# Designing an antibody Fv against the RRM domain of human spliceosome associated factor 3

Target sequence: ITVFVSNLPYSMQEPDTKLRPLFEACGEVVQIRPIFSNRGDFRGYCYVEFKEEKSALQALEMDRKSVEGRPMFVSPCVD

Starting antibody, numbered sequentially along each chain: VH: QVQLVQSGAEVKKPGASVKVSCKAFGYTFTDSWIHWVRQAPGQGLEWVGWILPDVGVTNYAQKFQGRVTMTRDTSISTAYMELSRLRSDDTAVYYCARALLQDVYLDIWGQGTMVTVSS VL: DIQMTQSPSSVSASVGDRVTIACRASESIDSYLNWYQQRPGKAPQLLIYAASILESGVPSRFSGSGSGTDFTLTINSLQPEDFATYYCQQSVSSPWTFGGGTKLEIK

Computed backbone of the complex, before any changes:
């Protein structure tokens, strides 16, 4: 189960590394996939995949949490 | 200059669907969120949801979950909102509006599309 | 969802008057509060973001203040083009809820 994490600052360095401790507190993270432009610049959003659905549901509770001075948006990822 | 141009007015019967388009001009479409906001006649603004055109991810207000679908075609810089199982209280002007990726406000709005649902 | 309450729902005023419009959030939204102006028959236009920052091209007679739950929009020395409906909106989380609007009418 995947959540979409957005409204992260463009300036965030190593988004996978920075975000992993936050989301691993919810449960086992299978993958964090930050999205970059063709020039390699962070786009301010990523997909976070959890092993268990309950962990993803807990991650939704972090919606609007301040991260590096911005409200982080965490939403269900429907594909 | 920077603008969002929406498709024309629609008249629909209850139970039908409507699909409104919103074409972006003068900026890089994938560098923004597109939000949809509606306004029933004489009423206030109601947030419907957003789409992130770069990746196609959406988020809808719970009231519309299951009836609204937001899509986009990045090759023609166009966002779409489709609302199904229409009823008379869906009669409203539907606006698209953009937020640049690092902004949390809607700086450019489309002209609005009137959707009238009547039997 | 975060409810946004505007007051008053309408106000009558004259050119040159000072008007204040209030907006209250049902829970703290820090400073993630935007104001929009909507003239009759037109789409809304961004006026103020982050509670107090004027959008480019907005006259300095407009100002916004507040944080947390209580916010105000102030218009000093009303002009004829200011007669419109004003909406606040929170953007700290989805849904990005709007206030009910305040209609500013000429007296």
């Amino acid at each position: 189960i995947t959540v979409f994490v957005s409204n992260l600052p463009y300036s965030m360095q190593e988004p996978d590394t920075k975000l992993r401790p936050l989301f691993e507190a919810c449960g086992e993270v299978v993958q964090i996939r930050p999205i970059f432009s063709n020039r390699g610049d962070f786009r301010g959003y990523c997909y976070v995949e959890f092993k268990e659905e309950k962990s993803a549901l807990q991650a939704l509770e972090m919606d609007r949490k301040s991260v590096e001075g911005r409200p982080m948006f965490v939403s269900p990822c429907v594909d | 200059q920077v603008q969002l141009v929406q498709s024309g007015a629609e008249v629909k019967k209850p139970g039908a669907s409507v699909k409104v388009s919103c074409k972006a001009f003068g900026y890089t479409f994938t560098d923004s969120w597109i939000h949809w906001v509606r306004q029933a006649p004489g009423q206030g603004l109601e947030w419907v949801g957003w789409i992130l055109p770069d990746v196609g991810v959406t988020n809808y207000a719970q009231k519309f979950q299951g009836r609204v679908t937001m899509t986009r075609d990045t090759s023609i810089s166009t966002a779409y909102m489709e609302l199904s199982r229409l009823r008379s209280d869906d009669t409203a002007v539907y606006y698209c509006a953009r937020a640049l990726l690092q902004d949390v406000y809607l700086d450019i709005w489309g002209q609005g599309t009137m959707v009238t649902v009547s039997s | 969802d975060i409810q946004m309450t505007q007051s008053p729902s309408s106000v009558s005023a004259s050119v040159g008057d000072r008007v204040t419009i209030a907006c209250r959030a049902s829970e703290s939204i820090d400073s993630y509060l935007n104001w929009y102006q909507q003239r009759p028959g037109k789409a809304p236009q961004l006026l103020i973001y982050a509670a107090s920052i004027l959008e480019s091209g907005v006259p300095s007679r407009f100002s916004g203040s507040g944080s947390g739950t209580d916010f105000t929009l102030t218009i000093n020395s009303l002009q004829p083009e200011d007669f419109a409906t004003y909406y606040c909106q929170q953007s700290v989380s989805s849904p990005w809820t709007f206030g009910g609007g305040t209609k500013l009418e000429i007296k």

All structures and binding outcomes here are computed predictions, with no measurements behind them.

## 1. Heavy-chain Q102Y

Does heavy-chain Q102Y help or hurt?

Prediction: It hurts badly, and the starting design remains the current lead. Gln102 hydrogen-bonds to the backbone of target Leu8 and Tyr10. Tyrosine gives up both bonds, instead reaching the backbone of target Phe42 and resting against Tyr10 and Arg43. Glutamine's slim amide probably suits this loop better.

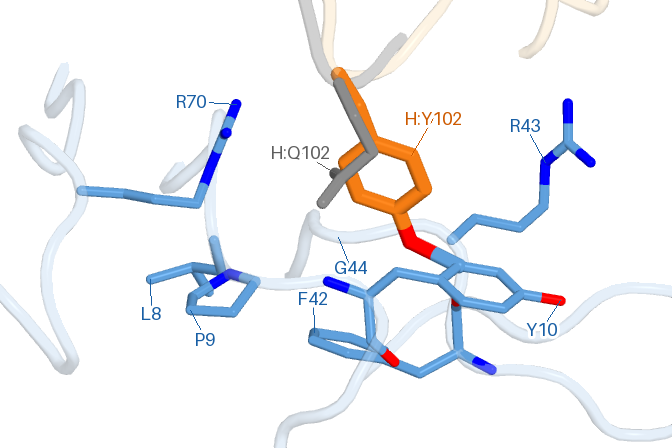
Heavy-chain Q102Y, old side chain gray and new orange, with target residues including Leu8, Tyr10, Phe42 and Arg43 in blue. Dashes in these pictures mark polar contacts in a single prediction; the text follows the consensus of the predictions, so the two can differ.

## 2. Heavy-chain W50N and D54E

Does a design with heavy-chain W50N and D54E bind more or less avidly than the current lead?

Prediction: Far less avidly. In the lead, Trp50 lies against target Phe4, while Asp54 forms a salt bridge with target Arg43 and a hydrogen bond with Tyr45. The new design cannot be placed reliably. Losing the aromatic ring, lengthening the acid, or both could be responsible.

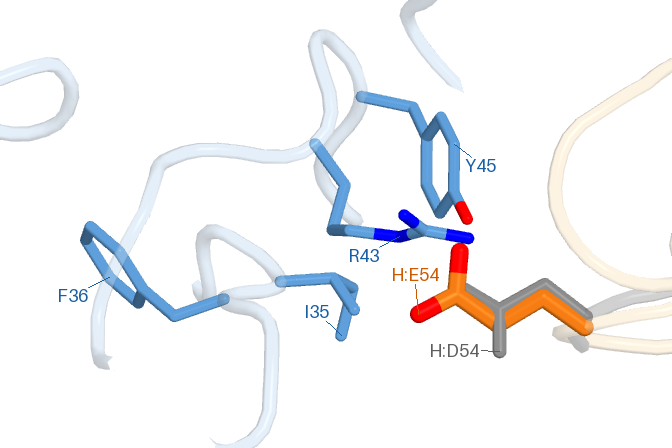
Heavy-chain D54E, overlaid on the earlier pose, near target Arg43 and Tyr45.

## 3. Heavy-chain V57F

Would ordering heavy-chain V57F give you a better binder?

Prediction: No, a much worse one. Val57 nestles against target Phe4 and Tyr47, and with phenylalanine no dependable binding pose emerges. Both side chains are hydrophobic, so size or shape is the likely problem.

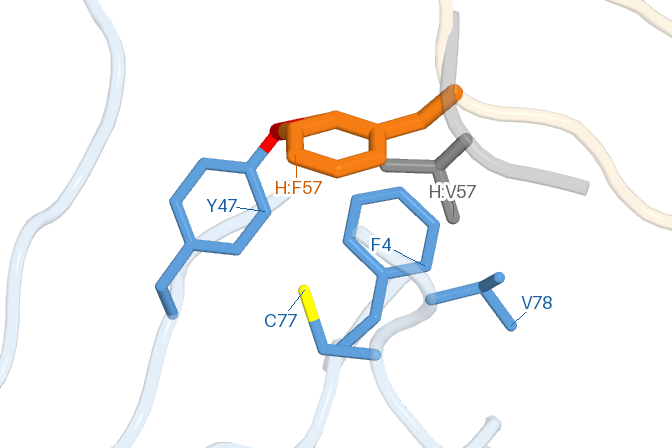
Heavy-chain V57F beside target Phe4 and Tyr47.

## 4. Heavy-chain T58M and light-chain S28W

Do heavy-chain T58M and light-chain S28W affect binding?

Prediction: They don't appear to, and neither is kept. Thr58 grazes target Pro76, whereas methionine reaches Val78. Light-chain position 28 bonds to target Arg64 through its backbone, which serine and tryptophan both supply.

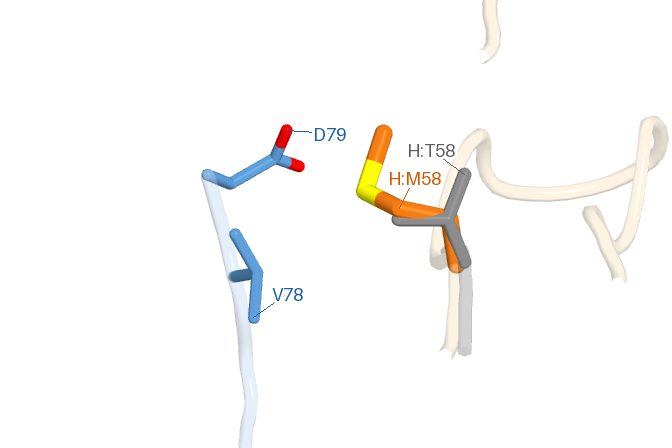
Heavy-chain T58M near target Val78 and Asp79.

## 5. Heavy-chain V57W and light-chain V92F

Does pairing heavy-chain V57W with light-chain V92F help or hurt?

Prediction: It hurts greatly, leaving the pose uncertain. Large rings replace Val57, against target Phe4 and Tyr47, and Val92, against target Pro71. Design 3 makes crowding at position 57 a plausible cause, though either change may contribute.

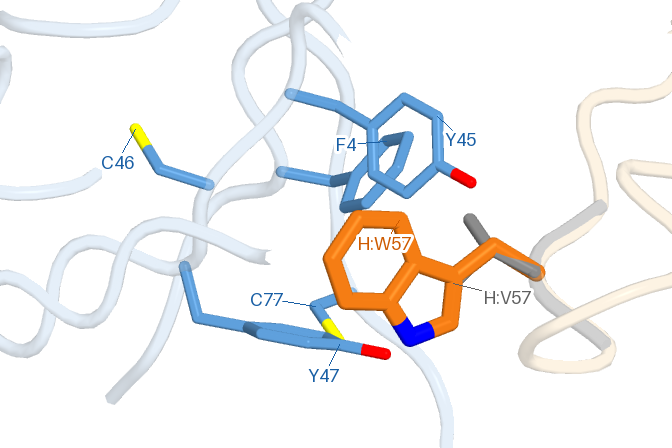
Heavy-chain V57W, overlaid on the earlier pose, near target Phe4, Tyr45 and Tyr47.

## 6. Heavy-chain V104L and light-chain S93G

With heavy-chain V104L and light-chain S93G, is binding more or less avid?

Prediction: More avid, making this the current lead. Val104 only brushes target Asn7 and Phe73, but the longer leucine settles onto Pro71 and Phe73. Glycine meanwhile gives up most of Ser93's contact with target Arg64. Better hydrophobic coverage may explain the gain, but neither change is tested alone.

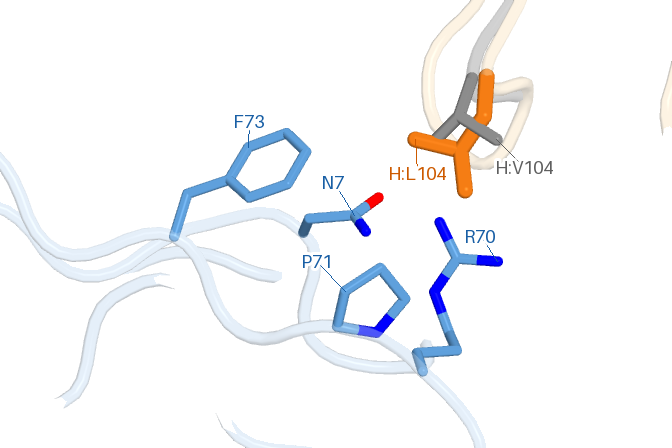
Heavy-chain V104L with target Asn7, Pro71 and Phe73.

## 7. Heavy-chain L52N and light-chain G93S

Would heavy-chain L52N with light-chain G93S give you a better binder than you have now?

Prediction: No, a worse one. Leu52 touches target Phe4 and Tyr45, while polar asparagine keeps only Tyr45. Ser93 regains target Arg64 and heavy-chain Trp33 picks up Phe4, but heavy-chain Gln102 loses target Pro9. The two target rings probably prefer a nonpolar neighbour, although losing glycine could also matter.

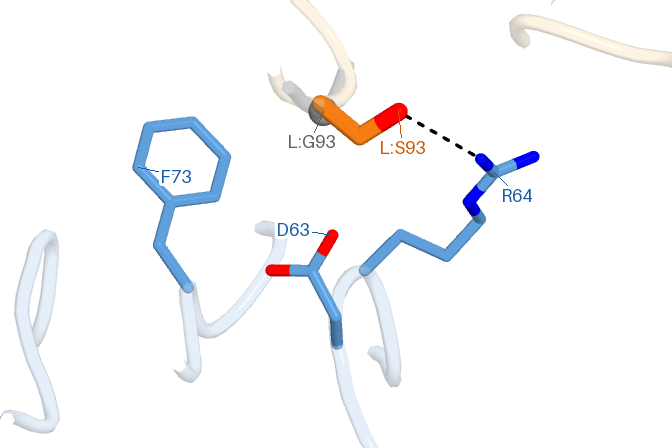
Light-chain G93S near target Asp63, Arg64 and Phe73.

## 8. Light-chain V92F and G93S

Do light-chain V92F and G93S alter how the antibody binds?

Prediction: They seem to, and binding weakens. Phe92 keeps valine's contact with target Pro71 and adds Arg64. Where glycine made little contact, Ser93 meets target Arg64 and hydrogen-bonds to Asp63. However, light-chain Ile2 loses target Arg64, and light-chain Tyr32 loses its bond to the target Gly69 backbone. The local gains may come at their neighbours' expense.

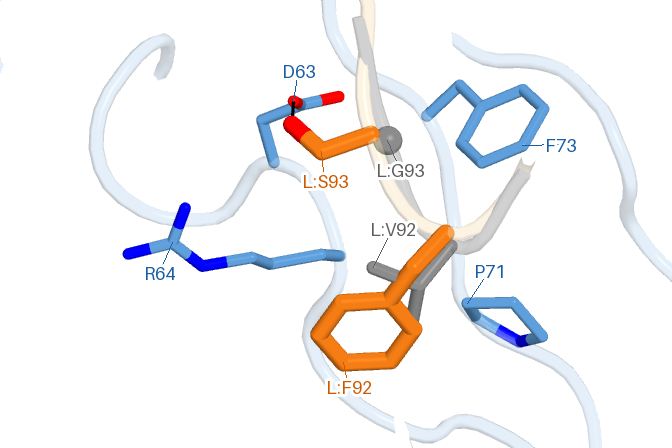
Light-chain V92F and G93S with target Asp63, Arg64 and Pro71.

## 9. Heavy-chain V57Y and Q102V

Do heavy-chain V57Y and Q102V help or hurt?

Prediction: They hurt severely, and no trustworthy pose results. Tyrosine adds bulk where Val57 meets target Phe4 and Tyr47, and valine's side chain cannot make Gln102's bonds to target Leu8 and Tyr10. Designs 1 and 3 suggest both positions are sensitive.

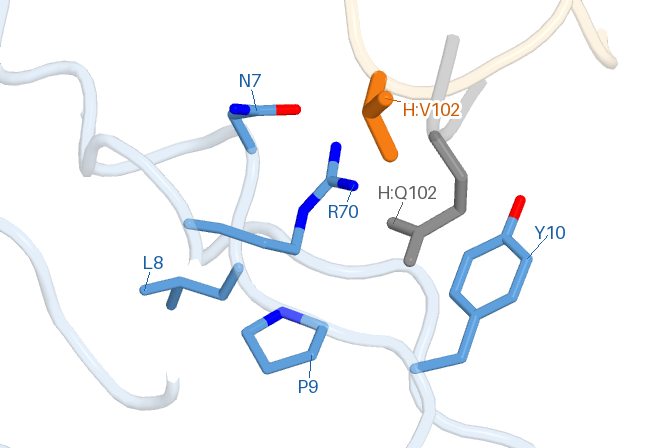
Heavy-chain Q102V, overlaid on the earlier pose, near target Leu8, Pro9 and Tyr10.

## 10. Light-chain Y32K and G93Y

Do light-chain Y32K and G93Y make the antibody bind more or less avidly?

Prediction: Much less avidly, with no settled pose. In the lead, Tyr32 leans on target Pro71 and bonds to the Gly69 backbone, while Gly93 skims target Asp63, Arg64 and Phe73. Lysine may be a poor substitute for a ring against proline, and tyrosine may overcrowd position 93.

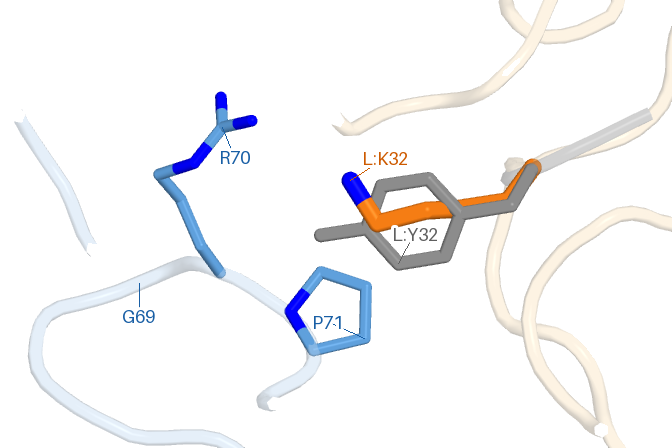
Light-chain Y32K, overlaid on the earlier pose, near target Gly69, Arg70 and Pro71.

## 11. Heavy-chain W33F

Would ordering heavy-chain W33F get you a better binder?

Prediction: No, a roughly equivalent one, so the lead stands. Trp33 rests on target Ser6, which the smaller ring scarcely reaches. Heavy-chain Gln102 also loses target Pro9, and light-chain Trp96 loses target Phe73. These contacts appear dispensable here.

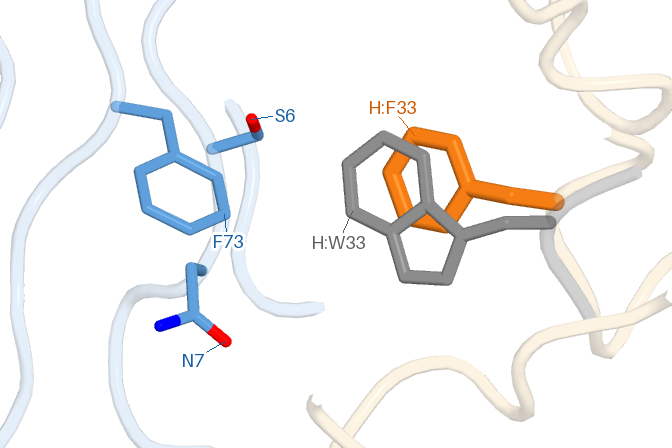
Heavy-chain W33F beside target Ser6, Asn7 and Phe73.

## 12. Heavy-chain A99H

Does heavy-chain A99H affect binding?

Prediction: It seems to. Binding improves, and His99 joins the current lead. Alanine has no steady target contact, and histidine only grazes target Phe73, so the contacts do not explain the gain. The larger side chain might support its own loop, CDR-H3.

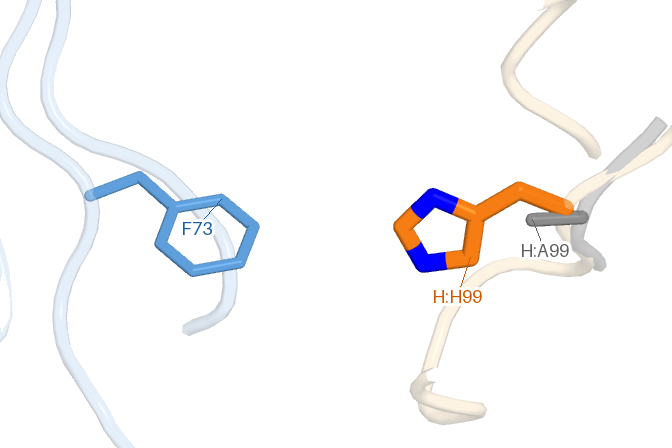
Heavy-chain A99H near target Phe73.

## 13. Heavy-chain V55L and L104D

Does combining heavy-chain V55L and L104D help or hurt?

Prediction: It hurts a great deal. Leu55 retains valine's contacts with target Phe4 and Tyr45 and adds Tyr47. Asp104 trades leucine's contact with target Pro71 for a salt bridge to Arg70. Putting a charge beside a hydrophobic patch may cost more than the bridge returns, though Leu55 could share the blame.

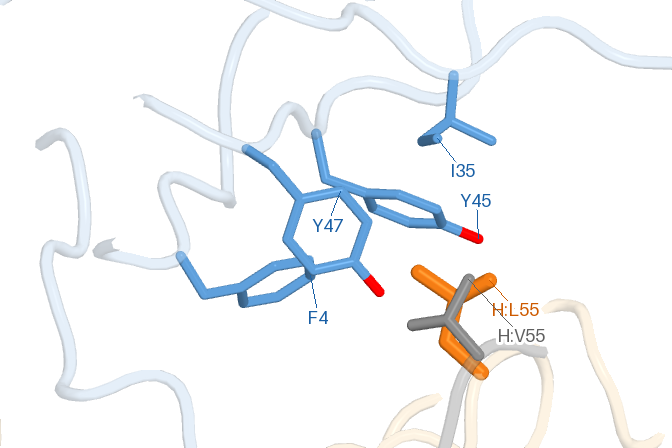
Heavy-chain V55L among target Phe4, Ile35, Tyr45 and Tyr47.

## 14. Heavy-chain W33F and light-chain P95T

Is binding more or less avid with heavy-chain W33F and light-chain P95T?

Prediction: More avid, and both changes enter the current lead. Phe33 largely surrenders tryptophan's contacts with target Ser6 and Phe73, and neither residue at position 95 steadily touches the target. Next door, however, light-chain Ser94 gains hydrogen bonds to target Asp63 and contact with Phe73. Light-chain Val92 and Trp96 lose target Pro71 and Phe73 respectively, and heavy-chain Gln102 loses Pro9.

Replacing rigid proline may let the light-chain loop resettle. W33F alone made little difference, but that was before His99, so P95T cannot take sole credit.

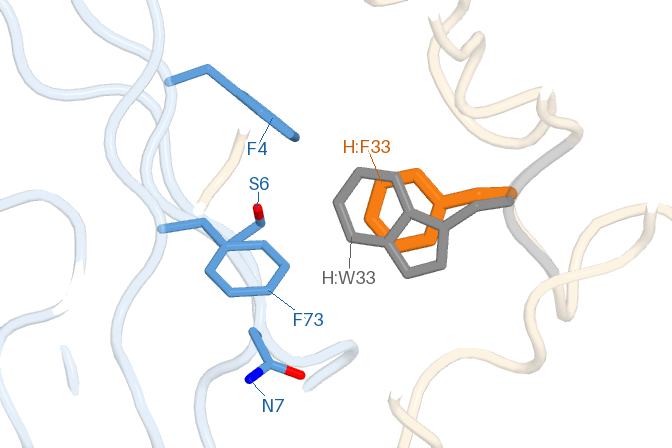
Heavy-chain W33F with target Phe4, Ser6, Asn7 and Phe73.

## 15. Heavy-chain L52I and H99Y

Would heavy-chain L52I and H99Y give you a better binder?

Prediction: No, a worse one. Ile52 contacts target Phe4 and Tyr45 as leucine does, and Tyr99 bonds to target Asn7 where histidine brushed Phe73. Yet heavy-chain Leu101 loses target Tyr45, and heavy-chain Gln102 loses its bond to the target Tyr10 backbone, suggesting an unfavorable shift in CDR-H3.

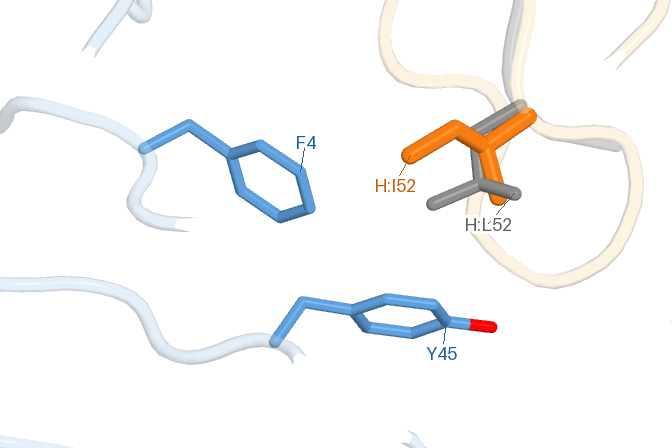
Heavy-chain L52I beside target Phe4 and Tyr45.

## 16. Heavy-chain N59Y

Does heavy-chain N59Y make a difference to binding?

Prediction: It doesn't appear to, and the lead is unchanged. Tyrosine keeps asparagine's contact with target Ser75 and adds Pro76, while light-chain Ser94 loses target Phe73. The gain and loss may cancel.

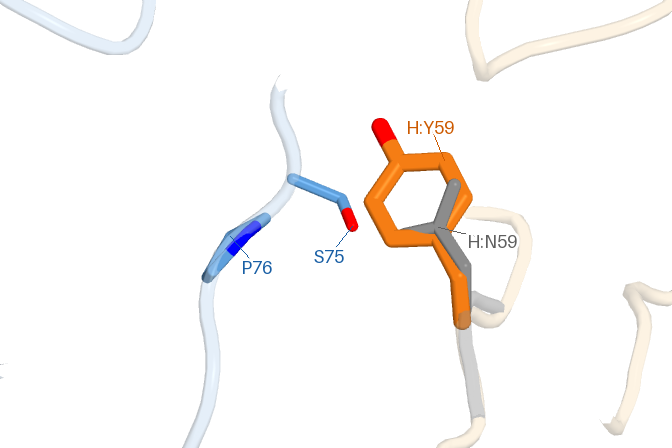
Heavy-chain N59Y beside target Ser75 and Pro76.

## What this target wants from a binder

Design 14 is the best overall and is predicted to bind far better than the start. It carries heavy-chain W33F, A99H and V104L with light-chain S93G and P95T.

Final sequence: VH: QVQLVQSGAEVKKPGASVKVSCKAFGYTFTDSFIHWVRQAPGQGLEWVGWILPDVGVTNYAQKFQGRVTMTRDTSISTAYMELSRLRSDDTAVYYCARHLLQDLYLDIWGQGTMVTVSS VL: DIQMTQSPSSVSASVGDRVTIACRASESIDSYLNWYQQRPGKAPQLLIYAASILESGVPSRFSGSGSGTDFTLTINSLQPEDFATYYCQQSVGSTWTFGGGTKLEIK

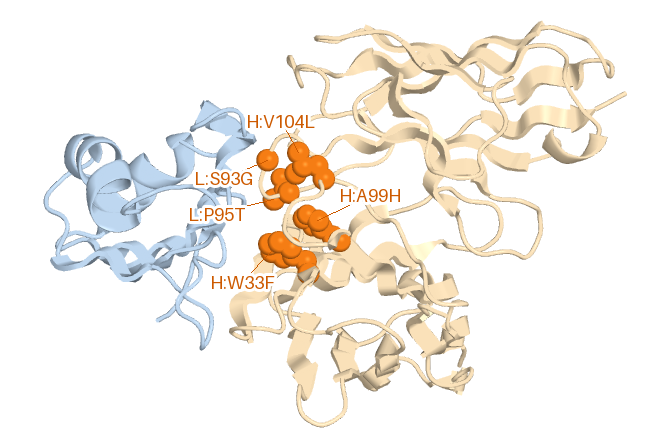
The final complex, with the target pale blue, the antibody pale orange and side chains that differ from the start as orange spheres.

The predictions favor closely fitted hydrophobic side chains over the target's strands. Heavy-chain Trp50, Leu52, Val55 and Val57 cover the patch formed by target Phe4, Tyr45 and Tyr47, and heavy-chain Leu101 spans Tyr10 and Tyr45. Heavy-chain Leu104 covers target Pro71 and Phe73, with the ring of light-chain Tyr32 also on Pro71.

Around this core, the favored design supplies polar partners. Heavy-chain Asp31 and Asp54 pair with target Arg43, and light-chain Glu27 with target Arg64. The amide of heavy-chain Gln102 holds the target backbone at Leu8 and Tyr10, and light-chain Ser94 bonds to target Asp63 and the Val74 backbone. Histidine is favored at heavy-chain position 99 despite little contact, while light-chain Gly93 and Thr95 are supported only in combination with other changes.

The predictions argue most directly against aromatic bulk at heavy-chain position 57 and against replacing heavy-chain Gln102. Less certainly, paired changes warn against putting polar residues at heavy-chain positions 50, 52 and 104, enlarging light-chain positions 92 and 93, or removing the ring of light-chain Tyr32.